# A nanobody against the helical face of a SpoIIAA-like protein

The surface this nanobody covers on the SpoIIAA-like protein from Pontibacter is formed by two helical stretches and a short loop. Charged and polar side chains, many of them glutamate, arginine and lysine, mingle there with leucine, methionine, isoleucine, alanine and glycine.

Target sequence: MILLQNSILRLEYNPATDILQVRYPDLQRYHLSEIRHSLQIMVETIRNYDVRKLMLDARTTSIEIEEEENRQLTLELAGMLSKTRLTKVARVQPSDPEKESRAQRNIEAARKAGILNYEVGTFTTPEEALIWLKA

Starting nanobody: QVQLQESGGGLVQAGGSLRLSCAASGSVSSAYVMGWYRQAPGKQRELVAAIYSSGMTLYANSVKGRFTISRDNAANTVYLQMNSLKPEDTAVYYCNVLLLSDDDDVGLYWGQGTQVTVSS

A model of the two together, with the target as the first chain:
């Protein structure tokens, strides 16, 4: 069932599994404020529907912002998600060792800061992520 | 190396206000997140409020509407305005900074803490 759809986000929720699936938006600097606002709406929707499990699918996401700005956005999103009742967040991304290394550093920074109160998993396919989310 | 200095703690009656400040000094390239945490005797350290360089804020549910976090990015200083204080706000308050180190790693730095005591 679609909880929200606009030019930036499409929120697909399955009540039977309590899993929300979202394609992570393209990150373009000239739209970054709109992207941040859309992510805030996503987090409010997660809280309002009491969603416990989230899949963020970045397999087709283009990143056209600087690494520092992306790290800041990642930390902001992690903090916003900590104010929900999420227990698991699965990240699905292409197999790219450099991007995986940067993503792992960003996740570790959020963990060190005490922001993460949910489990984070990283996968290359949605099928693997779904299995992990359902466990 | 980054050093953090908290100030503004003290003794205040319930219903009163305090303003905490934390200044970061040293080799600081950027601060992604600056925050306030507190630890009461026998309890774990908990997040009170955090502020990002973008201006985004987070608050613990127990302080929302009473506390306001703000930052001066040019001075690498974070503030916590604490209004309508309650005895349960009594704790040592610590600031921290999450920033990019010289080797492109994210570093977490803590202050030494400032005591806040709220009497009934």
């Amino acid at each position: 069932m679609i909880l929200l759809q606009n030019s930036i986000l499409r929120l697909e929720y399955n009540p039977a599994t309590d899993i929300l699936q979202v394609r992570y938006p393209d990150l373009q600097r000239y739209h970054l404020s709109e992207i941040r606002h859309s992510l805030q709406i996503m987090v409010e929707t997660i809280r309002n529907y009491d969603v416990r499990k989230l899949m963020l699918d970045a397999r087709t996401t283009s990143i056209e912002i600087e690494e520092e700005e992306n790290r800041q956005l990642t930390l902001e999103l992690a903090g916003m998600l900590s104010k929900t009742r999420l227990t698991k967040v699965a990240r699905v991304q292409p197999s790219d060792p450099e991007k995986e290394s940067r993503a792992q550093r960003n996740i570790e920074a959020a963990r060190k800061a005490g922001i993460l109160n949910y489990e984070v998993g990283t996968f290359t396919t949605p099928e693997e992520a779904l299995i992990w989310l359902k466990a | 190396q980054v050093q953090l200095q908290e100030s503004g703690g003290g003794l205040v009656q319930a219903g009163g206000s305090l303003r905490l400040s934390c200044a970061a000094s040293g080799s600081v390239s950027s601060a992604y997140v600056m925050g306030w945490y507190r630890q009461a005797p026998g309890k774990q350290r908990e997040l009170v409020a955090a502020i990002y360089s973008s201006g985004m804020t987070l608050y613990a549910n127990s302080v929302k509407g009473r506390f306001t976090i703000s930052r001066d990015n040019a001075a690498n200083t974070v503030y916590l305005q604490m209004n309508s204080l309650k005895p349960e706000d009594t704790a040592v308050y610590y600031c921290n900074v999450l920033l990019l180190s010289d080797d492109d790693d994210v570093g977490l730095y803590w202050g030494q803490g400032t005591q806040v005591t709220v009497s009934s």

Residues are numbered sequentially along each chain, not by an antibody scheme. On the target, the site runs from Glu68 to Lys83 and from Arg102 to Ala113, ending in loop residues Gly114 and Ile115. Every structure and every effect on binding described here comes from computation, and none has been measured.

## Step 1: Y32W

Tyr32 in CDR1 lies against the target's Glu68, Arg71, Gln72 and Leu75 and hydrogen-bonds to Arg71. With tryptophan there, the design is a poorer predicted binder, and the start remains the running best. The variant cannot be placed reliably on the target, so a misfit of the larger ring is only a guess.

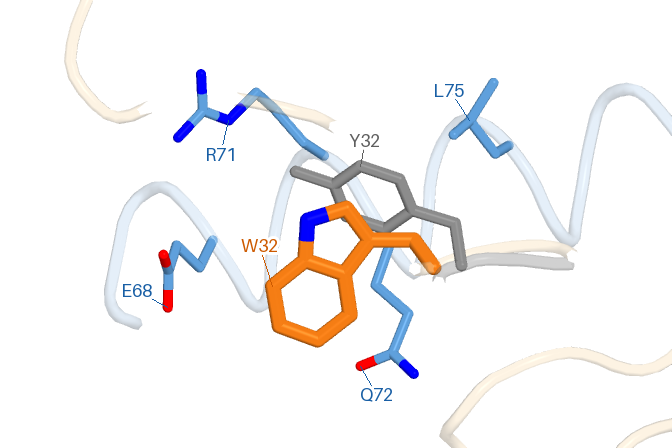
Y32W beside target Glu68, Arg71, Gln72 and Leu75, with the old side chain gray, the new one orange and target residues blue. Dashes in these pictures mark polar contacts in a single prediction; the text goes by what most predictions agree on, which may be fewer bonds.

## Step 2: L58V

Leu58 in CDR2, which rests on the target's Gly79, becomes valine. The result is a poorer predicted binder and is dropped. Its position is uncertain, but a shorter side chain may fail to reach the helix where glycine leaves the backbone exposed.

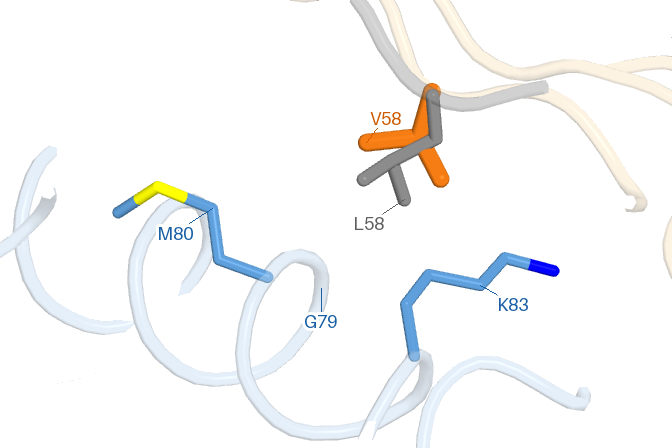
L58V with target Gly79, Met80 and Lys83.

## Step 3: Y52N

Asparagine replaces Tyr52 in CDR2, which covers the target's Leu75 and Glu76 and hydrogen-bonds to the Leu75 backbone. This variant is a far poorer predicted binder, so tyrosine stays. No dependable bound arrangement emerges; the small amide probably cannot replace the ring's broad contact with the helix.

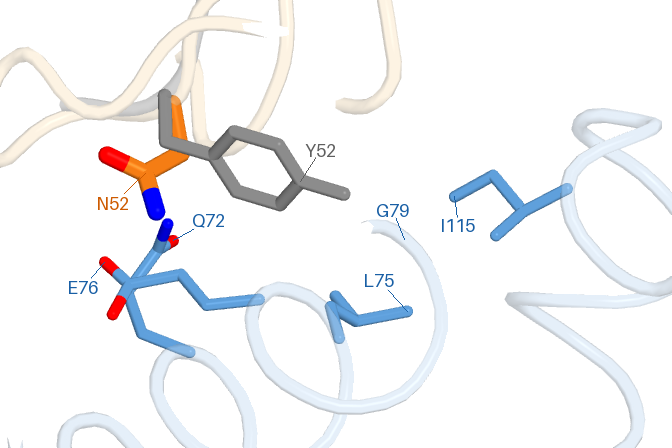
Y52N, laid onto the earlier design's pose, with target Gln72, Leu75, Glu76, Gly79 and Ile115.

## Step 4: D104L

Asp104 in CDR3 forms a salt bridge with the target's Arg71 but also sits near the like charge of Glu67. Changing it to leucine gives a comparable predicted binder, and the running best is unchanged. Leu104 makes no consistent contact with the target. Losing an attraction and a repulsion together may roughly cancel out.

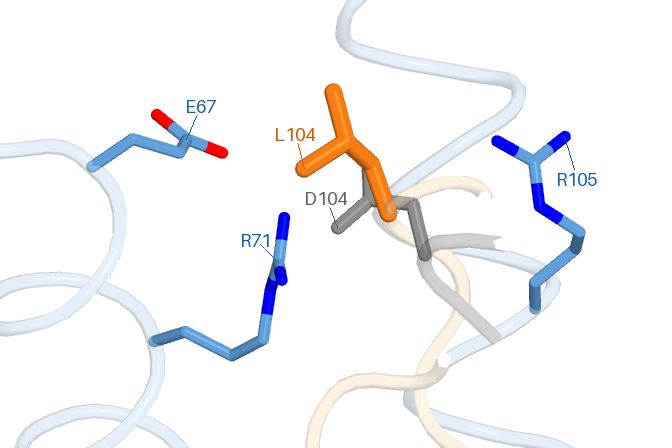
D104L near target Glu67, Arg71 and Arg105.

## Step 5: L58D

The binder's Leu58, over target Gly79, now becomes aspartate. The variant is a poorer predicted binder than the start and is set aside. Its contacts cannot be read with confidence. Aspartate and valine both lack leucine's nonpolar reach, which could explain both results.

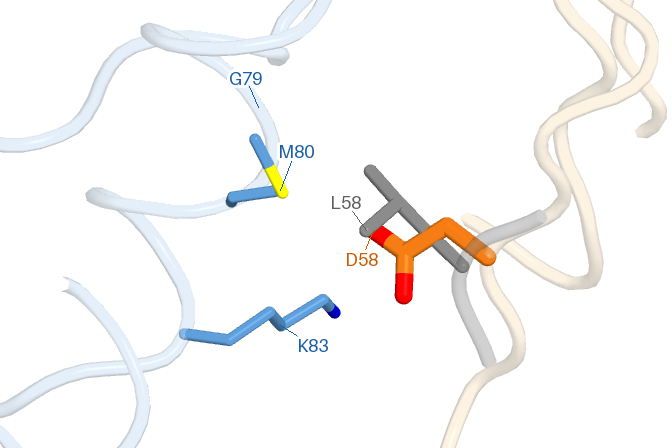
L58D with target Gly79, Met80 and Lys83.

## Step 6: Y32F

This change removes the hydroxyl from the binder's Tyr32, which hydrogen-bonds to target Arg71, and keeps the ring that lies along the helix. It yields a poorer predicted binder and is not kept. The bound geometry is unresolved, but since only the hydroxyl differs, that group appears to matter.

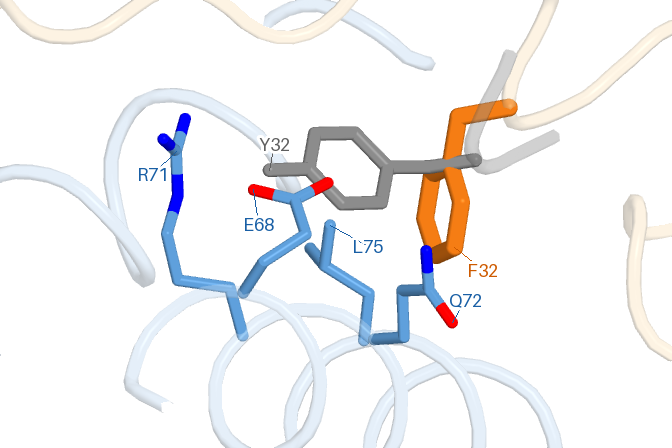
Y32F among target Glu68, Arg71, Gln72 and Leu75.

## Step 7: Y52D

Aspartate takes the place of the binder's Tyr52, against target Leu75 and Glu76. The design is a far poorer predicted binder, leaving the start as the running best. There is no trustworthy placement to inspect. Loss of the ring is the likely cause, as with asparagine, and a negative charge near Glu76 may add to the cost.

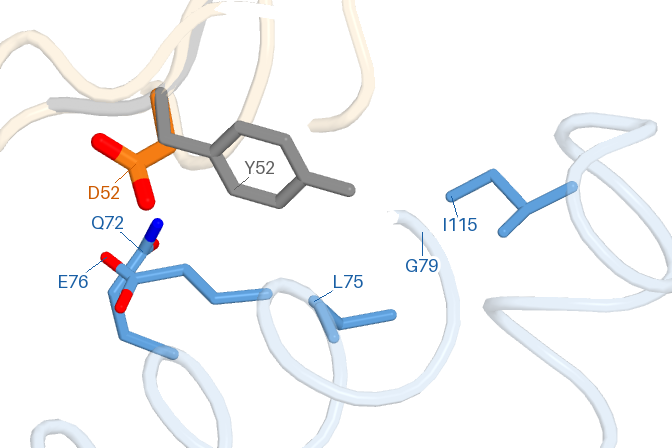
Y52D, overlaid on the earlier design's pose, with target Gln72, Leu75, Glu76, Gly79 and Ile115.

## Step 8: V106L

Val106 in CDR3, which touches the target's Arg71 and Ala109, becomes leucine. This is a better predicted binder and becomes the running best. Leu106 contacts target Arg71, Leu75 and Asn106, and its backbone hydrogen-bonds to that asparagine. The longer side chain seems to fit better between the two helical stretches, reaching the nonpolar Leu75.

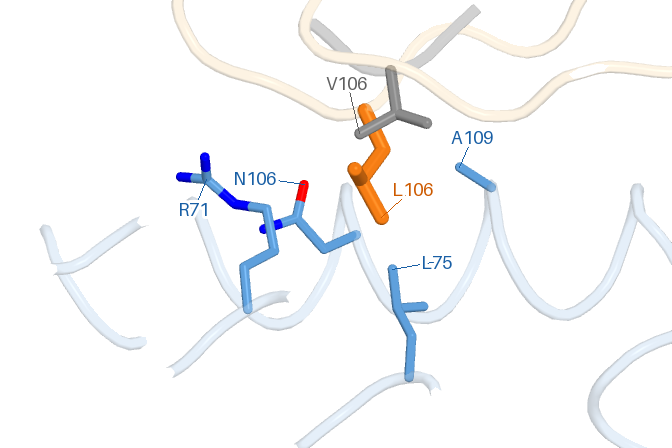
V106L with target Arg71, Leu75, Asn106 and Ala109.

## Step 9: L108A

With V106L carried forward, Leu108 in CDR3 is trimmed to alanine where it meets the target's Lys112 and Ala113. The variant is about as good a predicted binder and is not adopted. Ala108 touches the same residues. Binder Asn96 and Trp110 gain contact with Ala113, and Trp110 hydrogen-bonds to the Lys112 backbone, while binder Asp104 loses a salt bridge to target Arg102. Neighbours may be making up for the missing bulk.

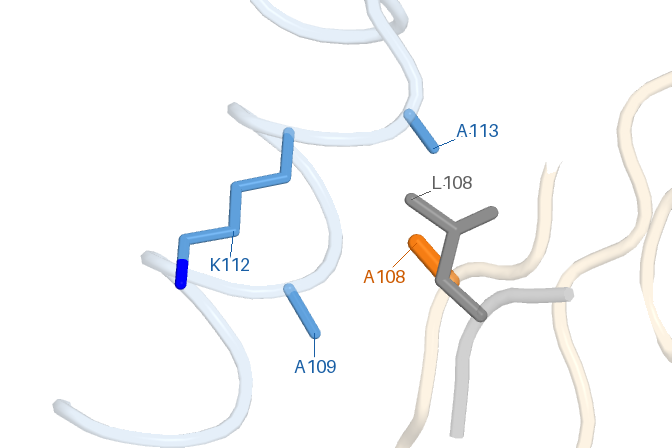
L108A beside target Ala109, Lys112 and Ala113.

## Step 10: Y52F

Phenylalanine replaces the binder's Tyr52, which still covers target Leu75 and Glu76 and hydrogen-bonds to the Leu75 backbone. A poorer predicted binder results, and tyrosine is retained. Phe52 lies on both residues and also reaches target Ile115, but the hydrogen bond is gone. Binder Leu58 gains contact with target Lys83, while binder Tyr32 loses its bond to Arg71. The lost polar contacts may outweigh the added packing.

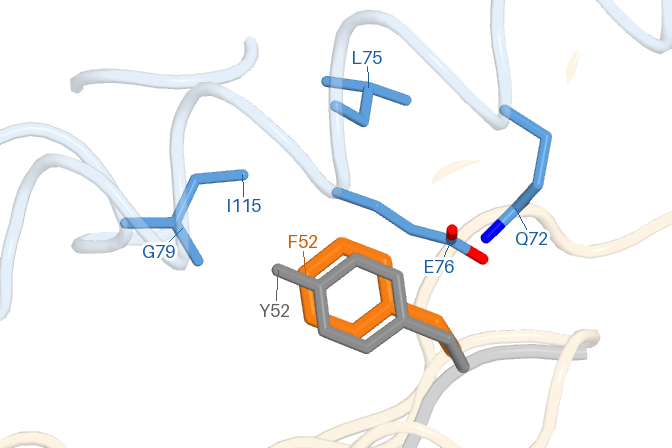
Y52F with target Gln72, Leu75, Glu76, Gly79 and Ile115.

## Step 11: Y32N

In the running best, Tyr32 hydrogen-bonds to target Arg71 and leans on Arg71, Gln72 and Leu75. Asparagine here makes a poorer predicted binder, which is discarded. Asn32 bonds to Gln72 through both backbone and side chain. Binder Leu98 gains contact with target Ala113, and binder Asp104 loses its salt bridge to Arg102. The new bonds apparently cannot stand in for tyrosine's ring and hydroxyl.

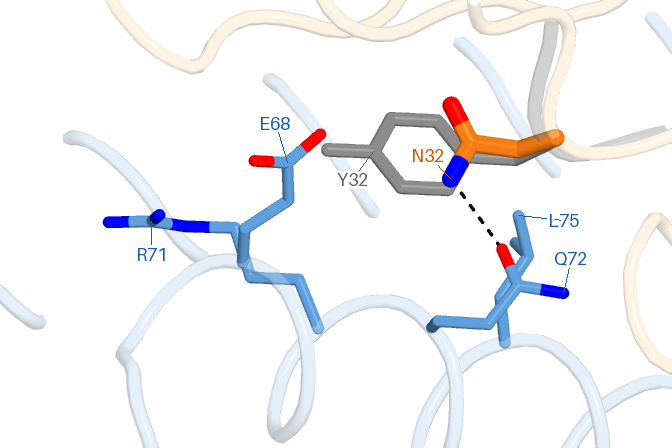
Y32N among target Glu68, Arg71, Gln72 and Leu75.

## Step 12: V33Y

Val33 in CDR1, in contact with the target's Leu75, becomes tyrosine. The design is a better predicted binder, and the running best is now V33Y+V106L. Tyr33 rests against Ile115 in the target's loop. Binder Asn96 gains a hydrogen bond to the backbone of target Ala113 and binder Trp110 settles against the same alanine, although the salt bridge from Asp104 to target Arg102 is lost. The ring may help seat the nanobody at the loop end of the site.

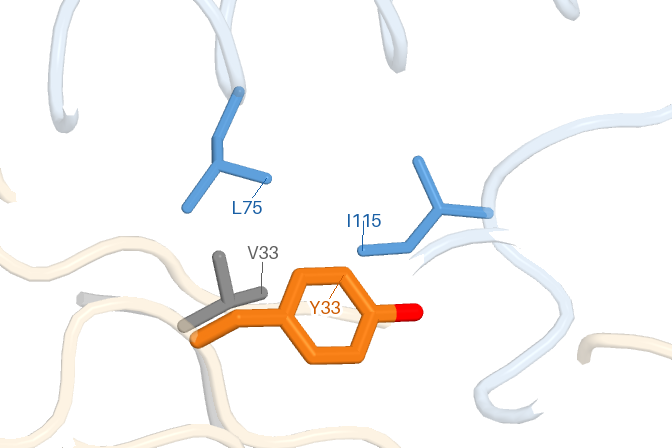
V33Y with target Leu75 and Ile115.

## Step 13: Y52F

Phenylalanine is tried at binder position 52 in the new background, where Tyr52 covers target Leu75 and Glu76 without a modelled hydrogen bond. It again gives a poorer predicted binder and is dropped. Phe52 keeps the same contacts, and binder Asp104 regains its salt bridge to target Arg102. The contacts do not explain this result, which suggests that the lost hydrogen bonds in step 10 are at most part of the story.

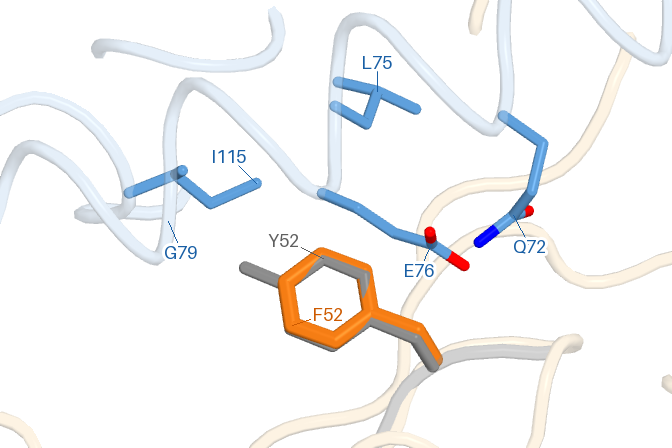
Y52F beside target Gln72, Leu75, Glu76, Gly79 and Ile115.

## Step 14: Y52L

The ring of the binder's Tyr52, over target Leu75 and Glu76, is exchanged for leucine's branched chain. This variant is a far poorer predicted binder, and the running best holds. It has no well-defined position on the target. Taken with the other changes here, the result suggests a need for a flat aromatic surface that nonpolar character alone does not meet.

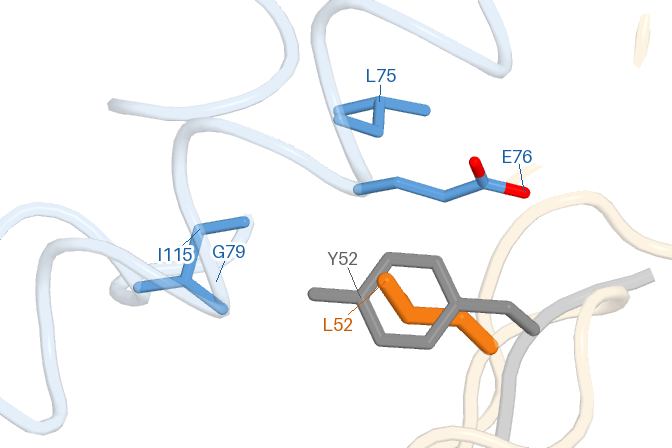
Y52L with target Leu75, Glu76, Gly79 and Ile115.

## Step 15: Y33M

Methionine replaces the binder's Tyr33, which rests on target Ile115. The outcome is a far poorer predicted binder, so Tyr33 stays. Met33 still touches Ile115, but binder Tyr37 loses contact with target Gly114, binder Asn96 loses its bond to the Ala113 backbone, and binder Leu106 trades target Leu75 for Ala109. A rigid ring may support the surrounding interface in a way that a flexible chain does not.

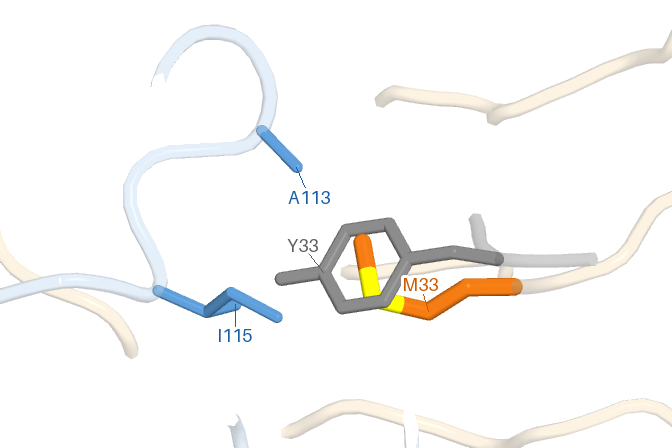
Y33M near target Ala113 and Ile115.

## Step 16: L100F

Leu100 in CDR3, which only grazes the target's Arg71, becomes phenylalanine. The design is a far poorer predicted binder and is not carried forward. Phe100 does lie against Arg71, so the contacts offer no explanation. The bulkier ring might disturb the shape of CDR3.

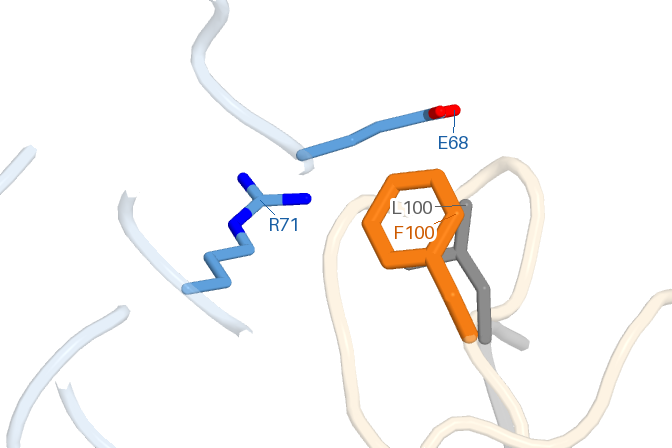
L100F with target Glu68 and Arg71.

## The final design

The best design overall is V33Y+V106L, a far better predicted binder than the start, with an interface modelled at moderate confidence.

Final sequence: QVQLQESGGGLVQAGGSLRLSCAASGSVSSAYYMGWYRQAPGKQRELVAAIYSSGMTLYANSVKGRFTISRDNAANTVYLQMNSLKPEDTAVYYCNVLLLSDDDDLGLYWGQGTQVTVSS

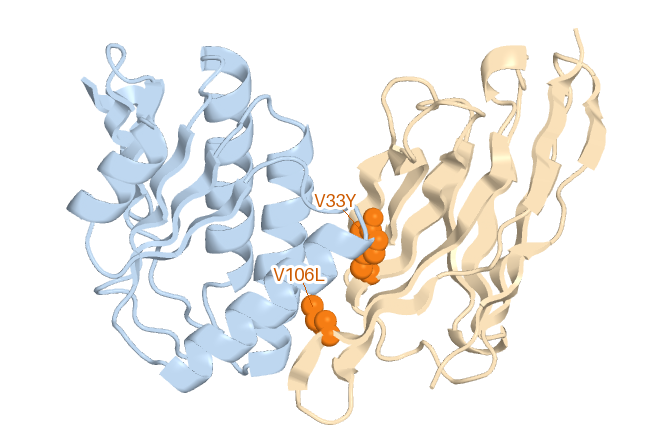
The whole final complex, with the target pale blue, the binder pale orange and the side chains changed by V33Y+V106L as orange spheres.

## What this target wants from a binder

The predictions favor covering target Leu75 with the binder's Tyr32, Tyr52 and Leu106. At position 32, tyrosine combines packing with hydrogen bonds to target Glu68 and Arg71, and it is preferred to tryptophan, phenylalanine and asparagine. At position 52, losing the hydroxyl has a predicted cost and losing the ring a much larger one. At position 106, leucine is favored over valine, probably for its reach.

Toward the target's loop, the predictions favor tyrosine over valine or methionine at binder position 33, facing Ile115, while binder Tyr37 and Asn96 hydrogen-bond to the Ala113 backbone. Over target Gly79, they prefer leucine at position 58 to valine or aspartate.

The final model also links binder Ser53, Ser54, Asn61 and Asp105 to target Gln72, Glu76, Lys83 and Arg105, respectively, though no step tests these polar contacts. Binder positions 104 and 108 each tolerate the one change tried. The predictions argue against replacing the tyrosines at 32, 33 and 52, shortening Leu58, or putting phenylalanine at position 100.